Q: A tyrosine sits on a strand of the target, a flagellar basal body-associated FliL family protein from Nocardioides, in a site made of strands, a helical stretch and the chain's first residue. The binder is an 82-residue minibinder.

Target: MLVLDPVQINLEGGHYLRIGIALQMTNNVAHAPDGSKALDATIDLFSGLDMADLGKAKERHHLKEELLEHLEHEYHGDVMGVYFTEFVTQ

Starting binder: SREKEELINILRKMLESYAKQYELNDEQYNSIKAALDPVINSGLSAKALKKAIKIIEKLQKKFKLDFENLIDFLKMALKAAQ

How do they meet?

A: The structures and binding outcomes here are all computed predictions, with nothing measured. The binder's first helix runs past the target's M1, V3, T85, E86 and V88. Its fourth helix covers that tyrosine, Y83, along with M1, Q24, K64 and F84, while the binder's loop residue D66 pairs with the target's R60. Each round is compared with the parent, the best design so far.

Q: Does S17->K make the binder hold the target more tightly or more loosely?

A: More loosely, by prediction. The first-helix serine rests against the target's E86. Lysine keeps that contact and adds a salt bridge, but also brings its positive charge near the target's R18. That repulsion may outweigh the new pairing.

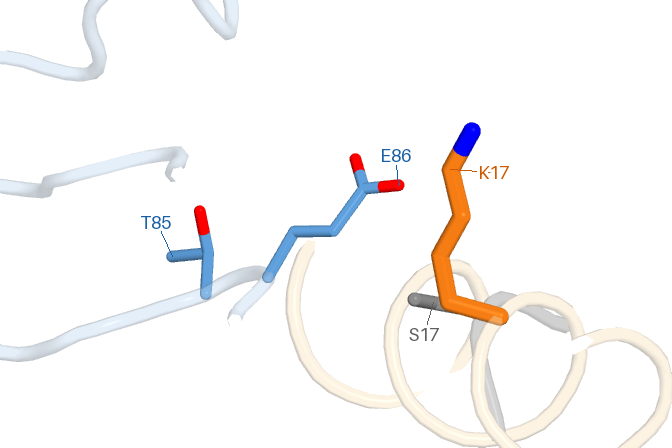
S17->K beside the target's T85 and E86, with the old side chain gray, the new one orange and target residues blue. These views use one predicted model apiece and draw its polar contacts as dashes; only those that persist from model to model count as bonds in the text.

Q: Suppose M14->R/Q21->N is introduced. What happens to binding?

A: It is expected to weaken sharply. In the parent, these first-helix residues lie against the target's T85 and V88, respectively. The variant has no reliable placement, so its contacts are unknown. Adding charge at 14 or shortening the reach at 21 could be responsible.

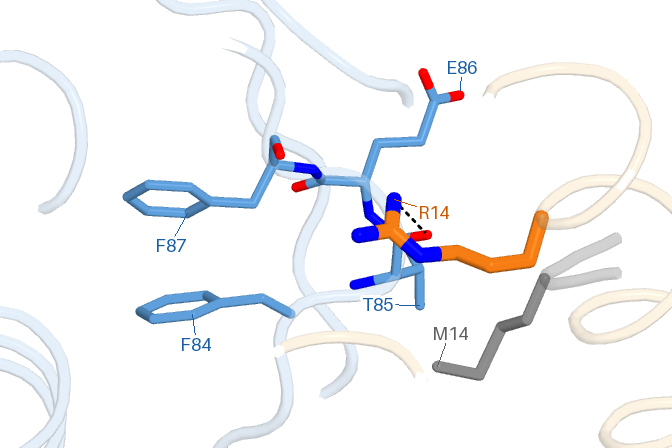
M14->R with the target's F84, T85, E86 and F87.

Q: Does S17->H/D72->V push affinity up or down?

A: Far down, in the prediction, and again the binder finds no dependable pose. Histidine adds bulk where serine meets the target's E86, and valine cannot make the salt bridge that D72, on the fourth helix, forms with the target's K64. Either could be costly.

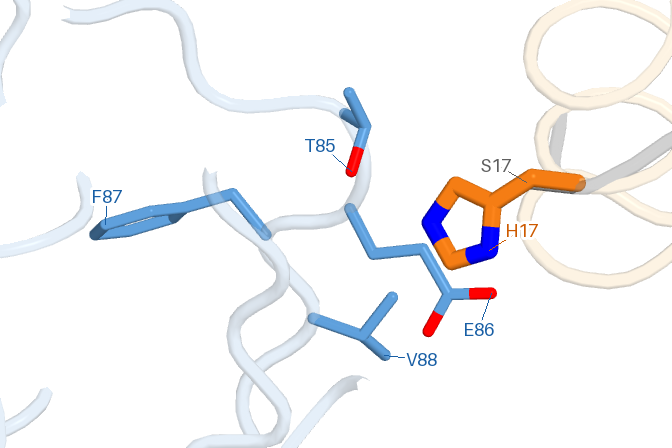
S17->H laid onto the parent's pose, near the target's T85, E86, F87 and V88.

Q: Is binding tighter or looser with I10->A?

A: Looser, as modelled. This first-helix isoleucine nestles against the target's M1 and V3, whereas alanine only grazes V3. The binder's E6 also loses its contacts with both, including a hydrogen bond to the M1 backbone. A sizeable nonpolar side chain seems to hold this end of the helix in place.

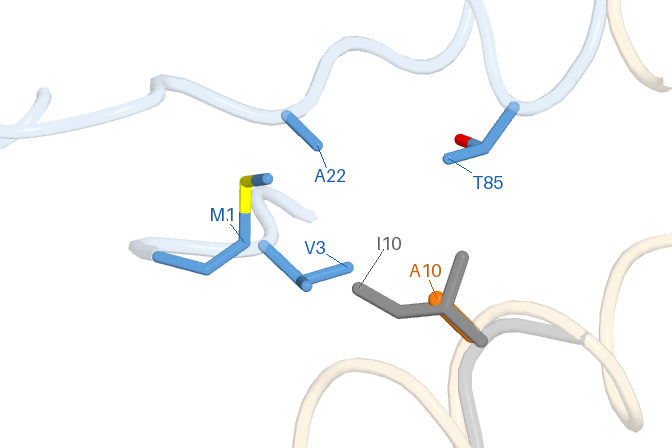
I10->A among the target's M1, V3, A22 and T85.

Q: What if the binder carries K79->R/A80->K?

A: Predicted binding improves, and this becomes the parent. Neither original residue, near the end of the fourth helix, touches the target consistently. R79 now hydrogen-bonds to the target's Y83 and K80 brushes its Q24, though the binder's E6 slips off V3. The hydrogen bond is a plausible cause, but the two mutations arrive together.

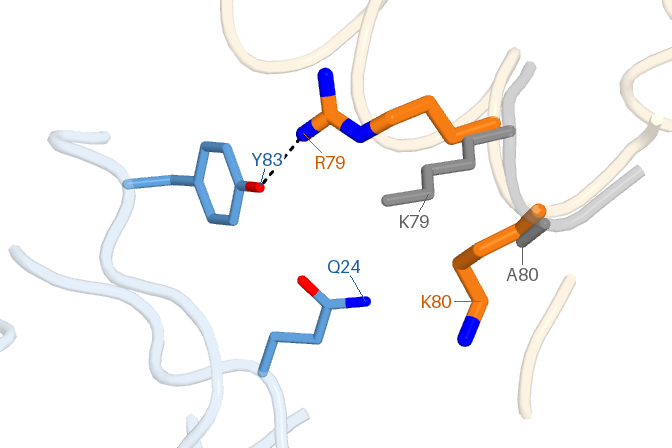
K79->R/A80->K beside the target's Q24 and Y83.

Q: Which way does M76->F/K80->M move affinity?

A: Down, as computed. On the fourth helix, phenylalanine meets the same target residues as M76, namely M1, Q24 and Y83, and position 80 still just skims Q24. The binder's E6 and F73 even gain contacts, so the contacts don't explain the drop. A rigid ring may fit less well than flexible methionine.

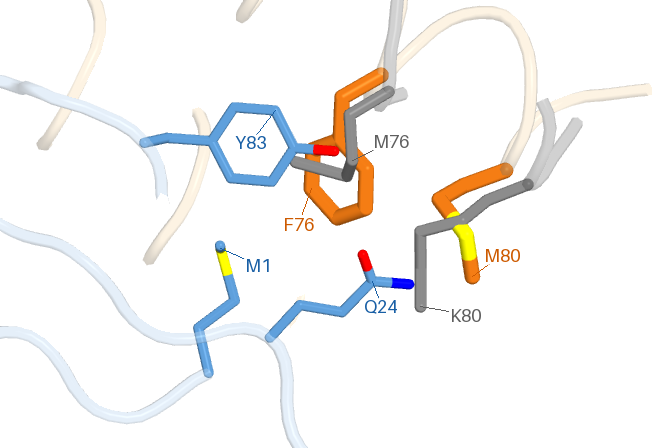
M76->F/K80->M with the target's M1, Q24 and Y83.

Q: Does K80->S tighten or loosen the hold?

A: Neither; it is predicted to bind about as well, and the parent stays. Serine, like lysine, makes only glancing contact with the target's Q24. Position 80 looks tolerant, which suggests, without proving, that R79 and F76 matter more in the two preceding rounds.

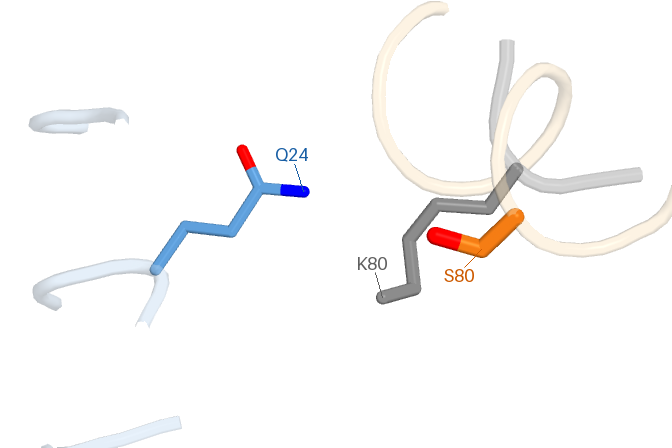
K80->S next to the target's Q24.

Q: Suppose D72->W/M76->W goes in. What follows?

A: Binding is expected to weaken greatly, and no trustworthy pose emerges. The pair removes the salt bridge to the target's K64 and the methionine lying across its M1, Q24 and Y83. Two bulky rings a helical turn apart may crowd this face, though their separate effects are unknown.

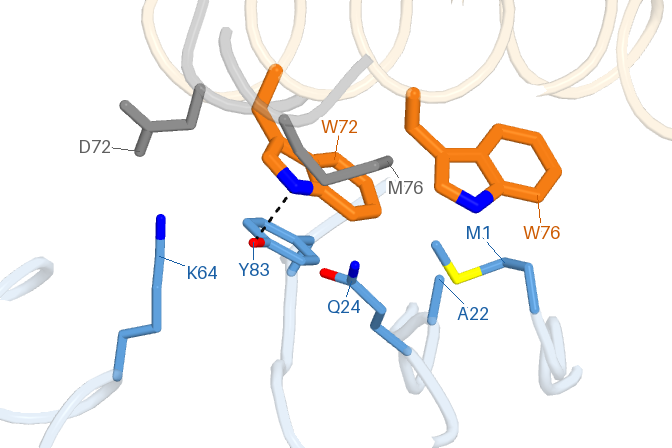
D72->W/M76->W with the target's M1, A22, Q24, K64 and Y83.

Q: Does E6->I/Y22->F raise or lower affinity?

A: It raises predicted affinity by a large margin, and both mutations are carried forward. I6 gives up glutamate's hydrogen bond to the backbone of the target's M1 but keeps the packing, which suits a nonpolar side chain. Y22 has no lasting target contact, and F22 only grazes the target's R60.

Contacts also change along this first helix. The binder's L7, M14 and Q21 let go of M1, T85 and V88, while its I10 meets T85, K20 meets V88 and S17 hydrogen-bonds to the F87 backbone. Better seating of the helix may explain the gain, but neither mutation can be credited alone.

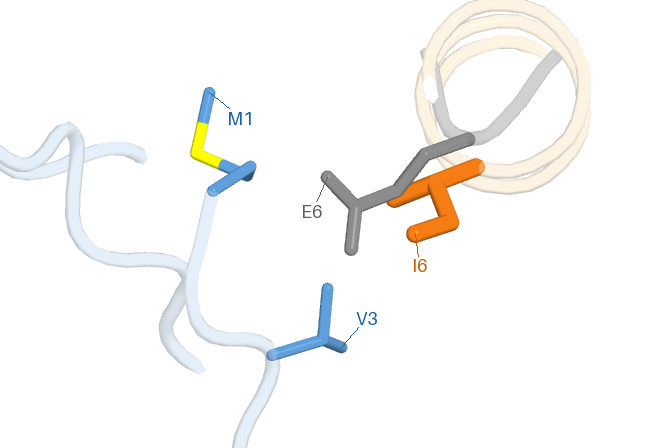
E6->I beside the target's M1 and V3.

Q: Is the D66->N variant a tighter or a looser binder?

A: A looser one, in the prediction. The loop aspartate forms a salt bridge with the target's R60, hydrogen-bonds to H61 and sits against A57 and H61. Asparagine keeps only a faint touch on A57, and the binder's E68 leaves H61 too. Since the two side chains are similar in size, the negative charge is probably what counts.

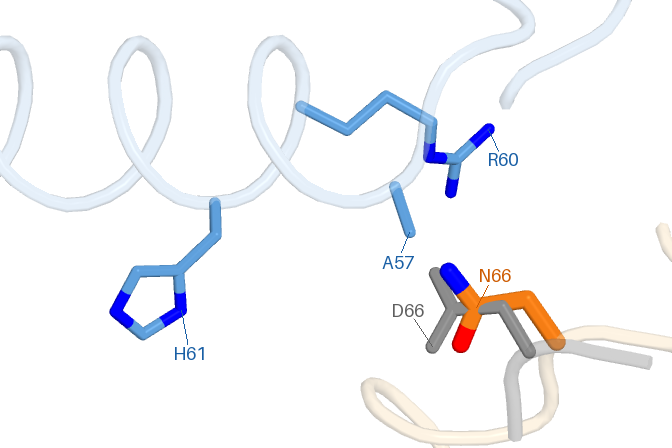
D66->N near the target's A57, R60 and H61.

Q: What would F73->M do to binding?

A: Little change is predicted, so the parent keeps F73. Both side chains lean from the fourth helix onto the target's Y83, suggesting that an aromatic ring is not essential. The first helix trades some contacts, gaining at the target's M1 and losing at F87 and V88, with no clear net effect.

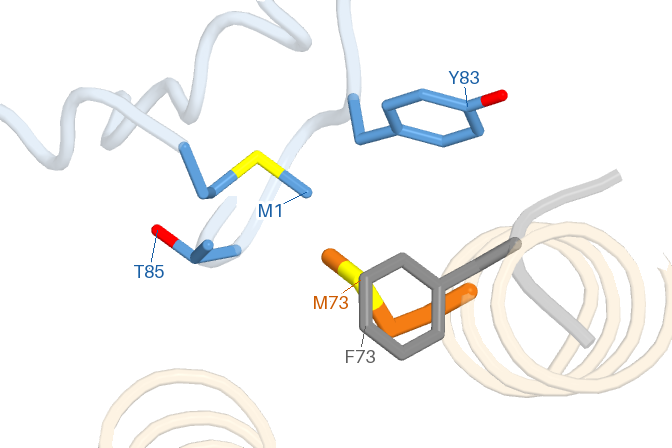
F73->M with the target's M1, Y83 and T85.

Q: Does E68->F send affinity up or down?

A: Up, as modelled, making this the new parent. The fourth-helix glutamate lies against the target's H61, while phenylalanine covers both H61 and K64. A flat ring can pack well against histidine and the hydrocarbon stem of lysine, which may account for the gain. The binder's Q21 also picks up hydrogen bonds to the target's T89, and its D72 settles against Y83.

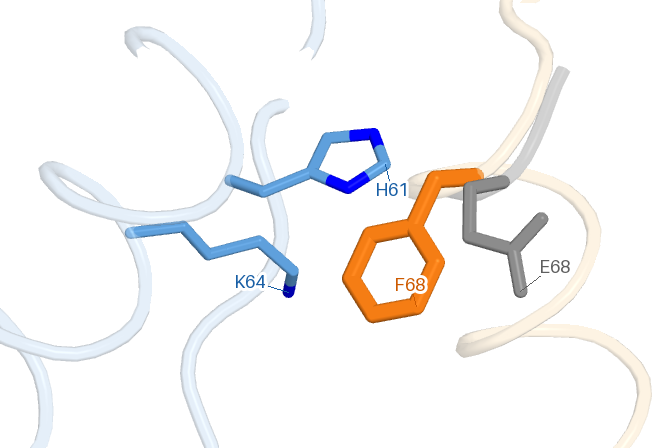
E68->F beside the target's H61 and K64.

Q: Does M76->E give tighter or looser binding?

A: Far looser, by prediction. Of methionine's target partners, M1, Q24 and Y83, glutamate retains only Y83. The binder shifts and, despite some new contacts, its first helix loses the hydrogen bonds to the F87 and T89 backbone and the packing on V88. A charge seems poorly suited to this largely nonpolar spot.

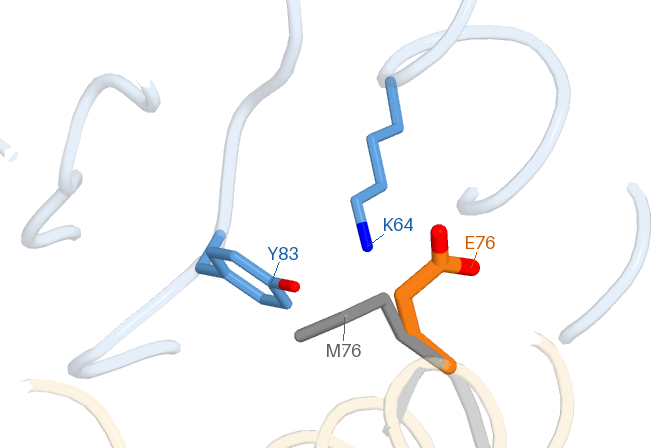
M76->E near the target's K64 and Y83, with the old binder laid onto the new pose.

Q: Suppose the mutations are F22->A/F73->E. What happens?

A: Binding is expected to fall steeply. A22 loses the light touch on the target's R60, and E73 forms a salt bridge with the target's K64 in place of packing on Y83. The binder adopts a different pose, so that bridge is no simple addition to the old interface. Either lost ring could be the cause.

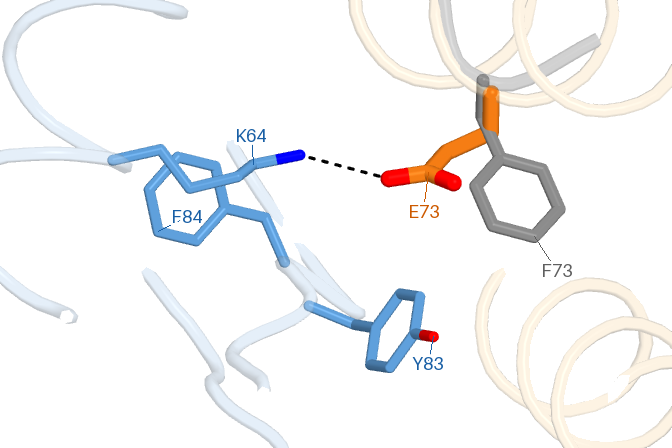
F73->E with the target's K64, Y83 and F84, the old binder laid onto the new pose.

Q: And F73->W, up or down?

A: Far down in computed affinity. Tryptophan still reaches the target's Y83, but the binder's I6 loses M1, its D66 loses the R60 salt bridge and its N69 comes off F84. New first-helix contacts apparently fail to compensate. With methionine tolerated here, the larger ring is probably too bulky.

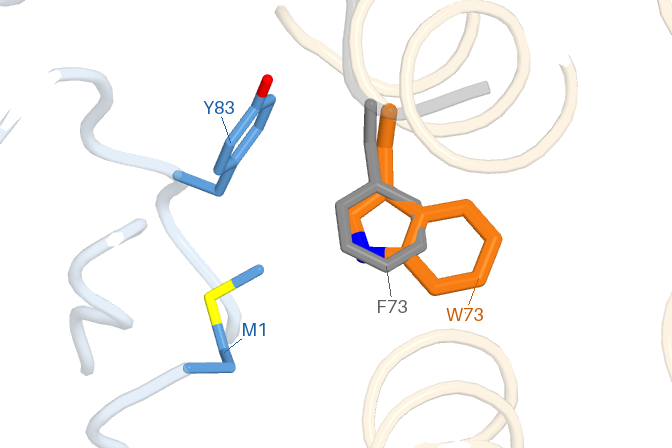
F73->W beside the target's M1 and Y83.

Q: Does K13->I/N69->Y bind more tightly or more loosely than the parent?

A: More loosely, it is predicted. On the first helix, I13 adds the target's E86 to lysine's contact with T85. On the fourth, N69 hydrogen-bonds to the target's K64 and F84 backbone. Tyrosine swaps those bonds for one to the R60 backbone and packs against R60, K64, F84 and F87, while the binder's D66 and D72 lose packing on H61 and Y83. Broader contact may not repay the lost bonds, though I13 could also contribute.

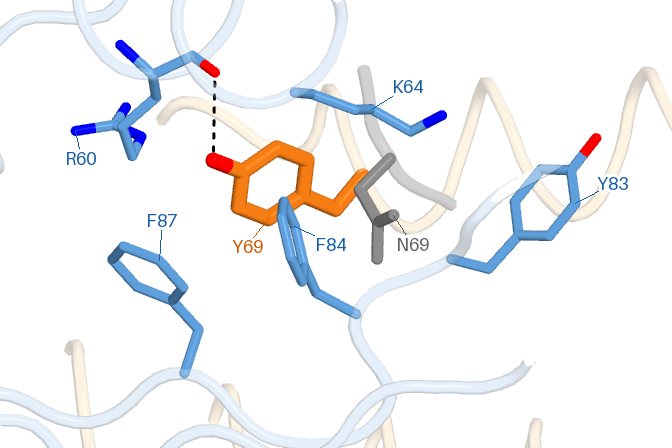
N69->Y among the target's R60, K64, Y83, F84 and F87.

Q: What if F73->K is introduced?

A: Predicted binding weakens drastically, leaving no credible pose. Lysine puts a charge where phenylalanine rests on the target's Y83. Taken with the other variants at 73, this suggests a need for a nonpolar side chain of moderate size.

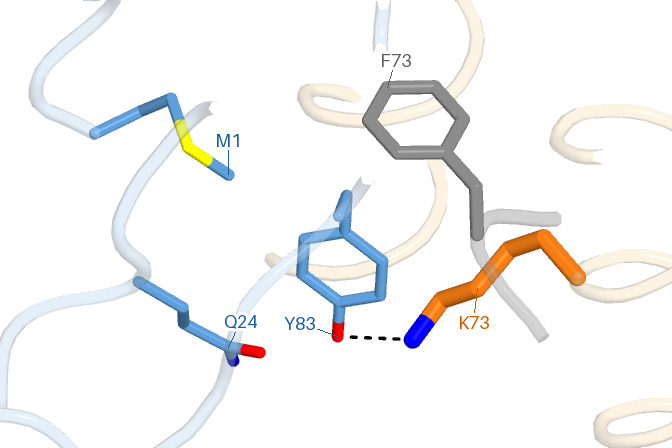
F73->K with the target's M1, Q24 and Y83.

Q: Which design is best overall?

A: The one carrying E6->I/Y22->F/E68->F/K79->R/A80->K. It is predicted to bind far better than the starting binder, with a confidently modelled interface.

Final binder: SREKEILINILRKMLESYAKQFELNDEQYNSIKAALDPVINSGLSAKALKKAIKIIEKLQKKFKLDFFNLIDFLKMALRKAQ

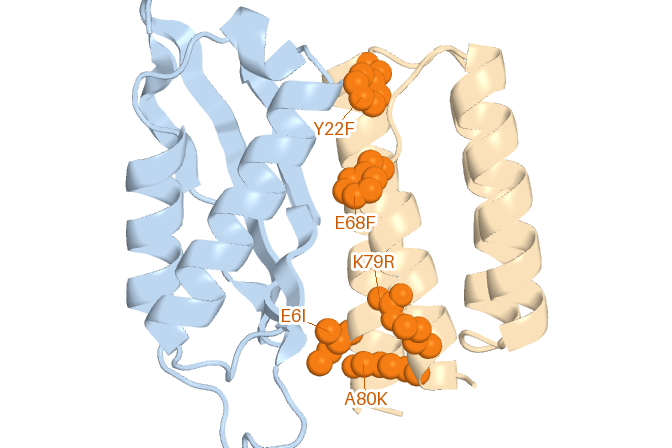
The whole final complex, with the target pale blue, the binder pale orange and side chains that differ from the start as orange spheres.

Q: What does this target want from a binder?

A: The predictions favor nonpolar cover for the target's M1, V3 and Y83. On the binder, that means isoleucine at 10, methionine at 76 and phenylalanine or methionine at 73. I6 and F22 are favored as a pair, as are R79 and K80, although 80 also accepts serine and R79's hydrogen bond is not among the final contacts.

Facing the target's R60, H61 and K64, they favor a negative charge at binder position 66 and an aromatic ring at 68. The binder's N69 and D72 supply polar links to K64, though neither is changed alone. Along the target's strand, the binder's small S17 and its Q21 hydrogen-bond to F87 and T89, with K13 and K20 resting on T85 and V88.

The predictions argue against charge at 73 or 76, tryptophan at 73, lysine at 17, shrinking 10 to alanine and neutralizing 66. An added salt bridge or a wider contact is not favored when it comes with a nearby like charge or displaces interactions already in place.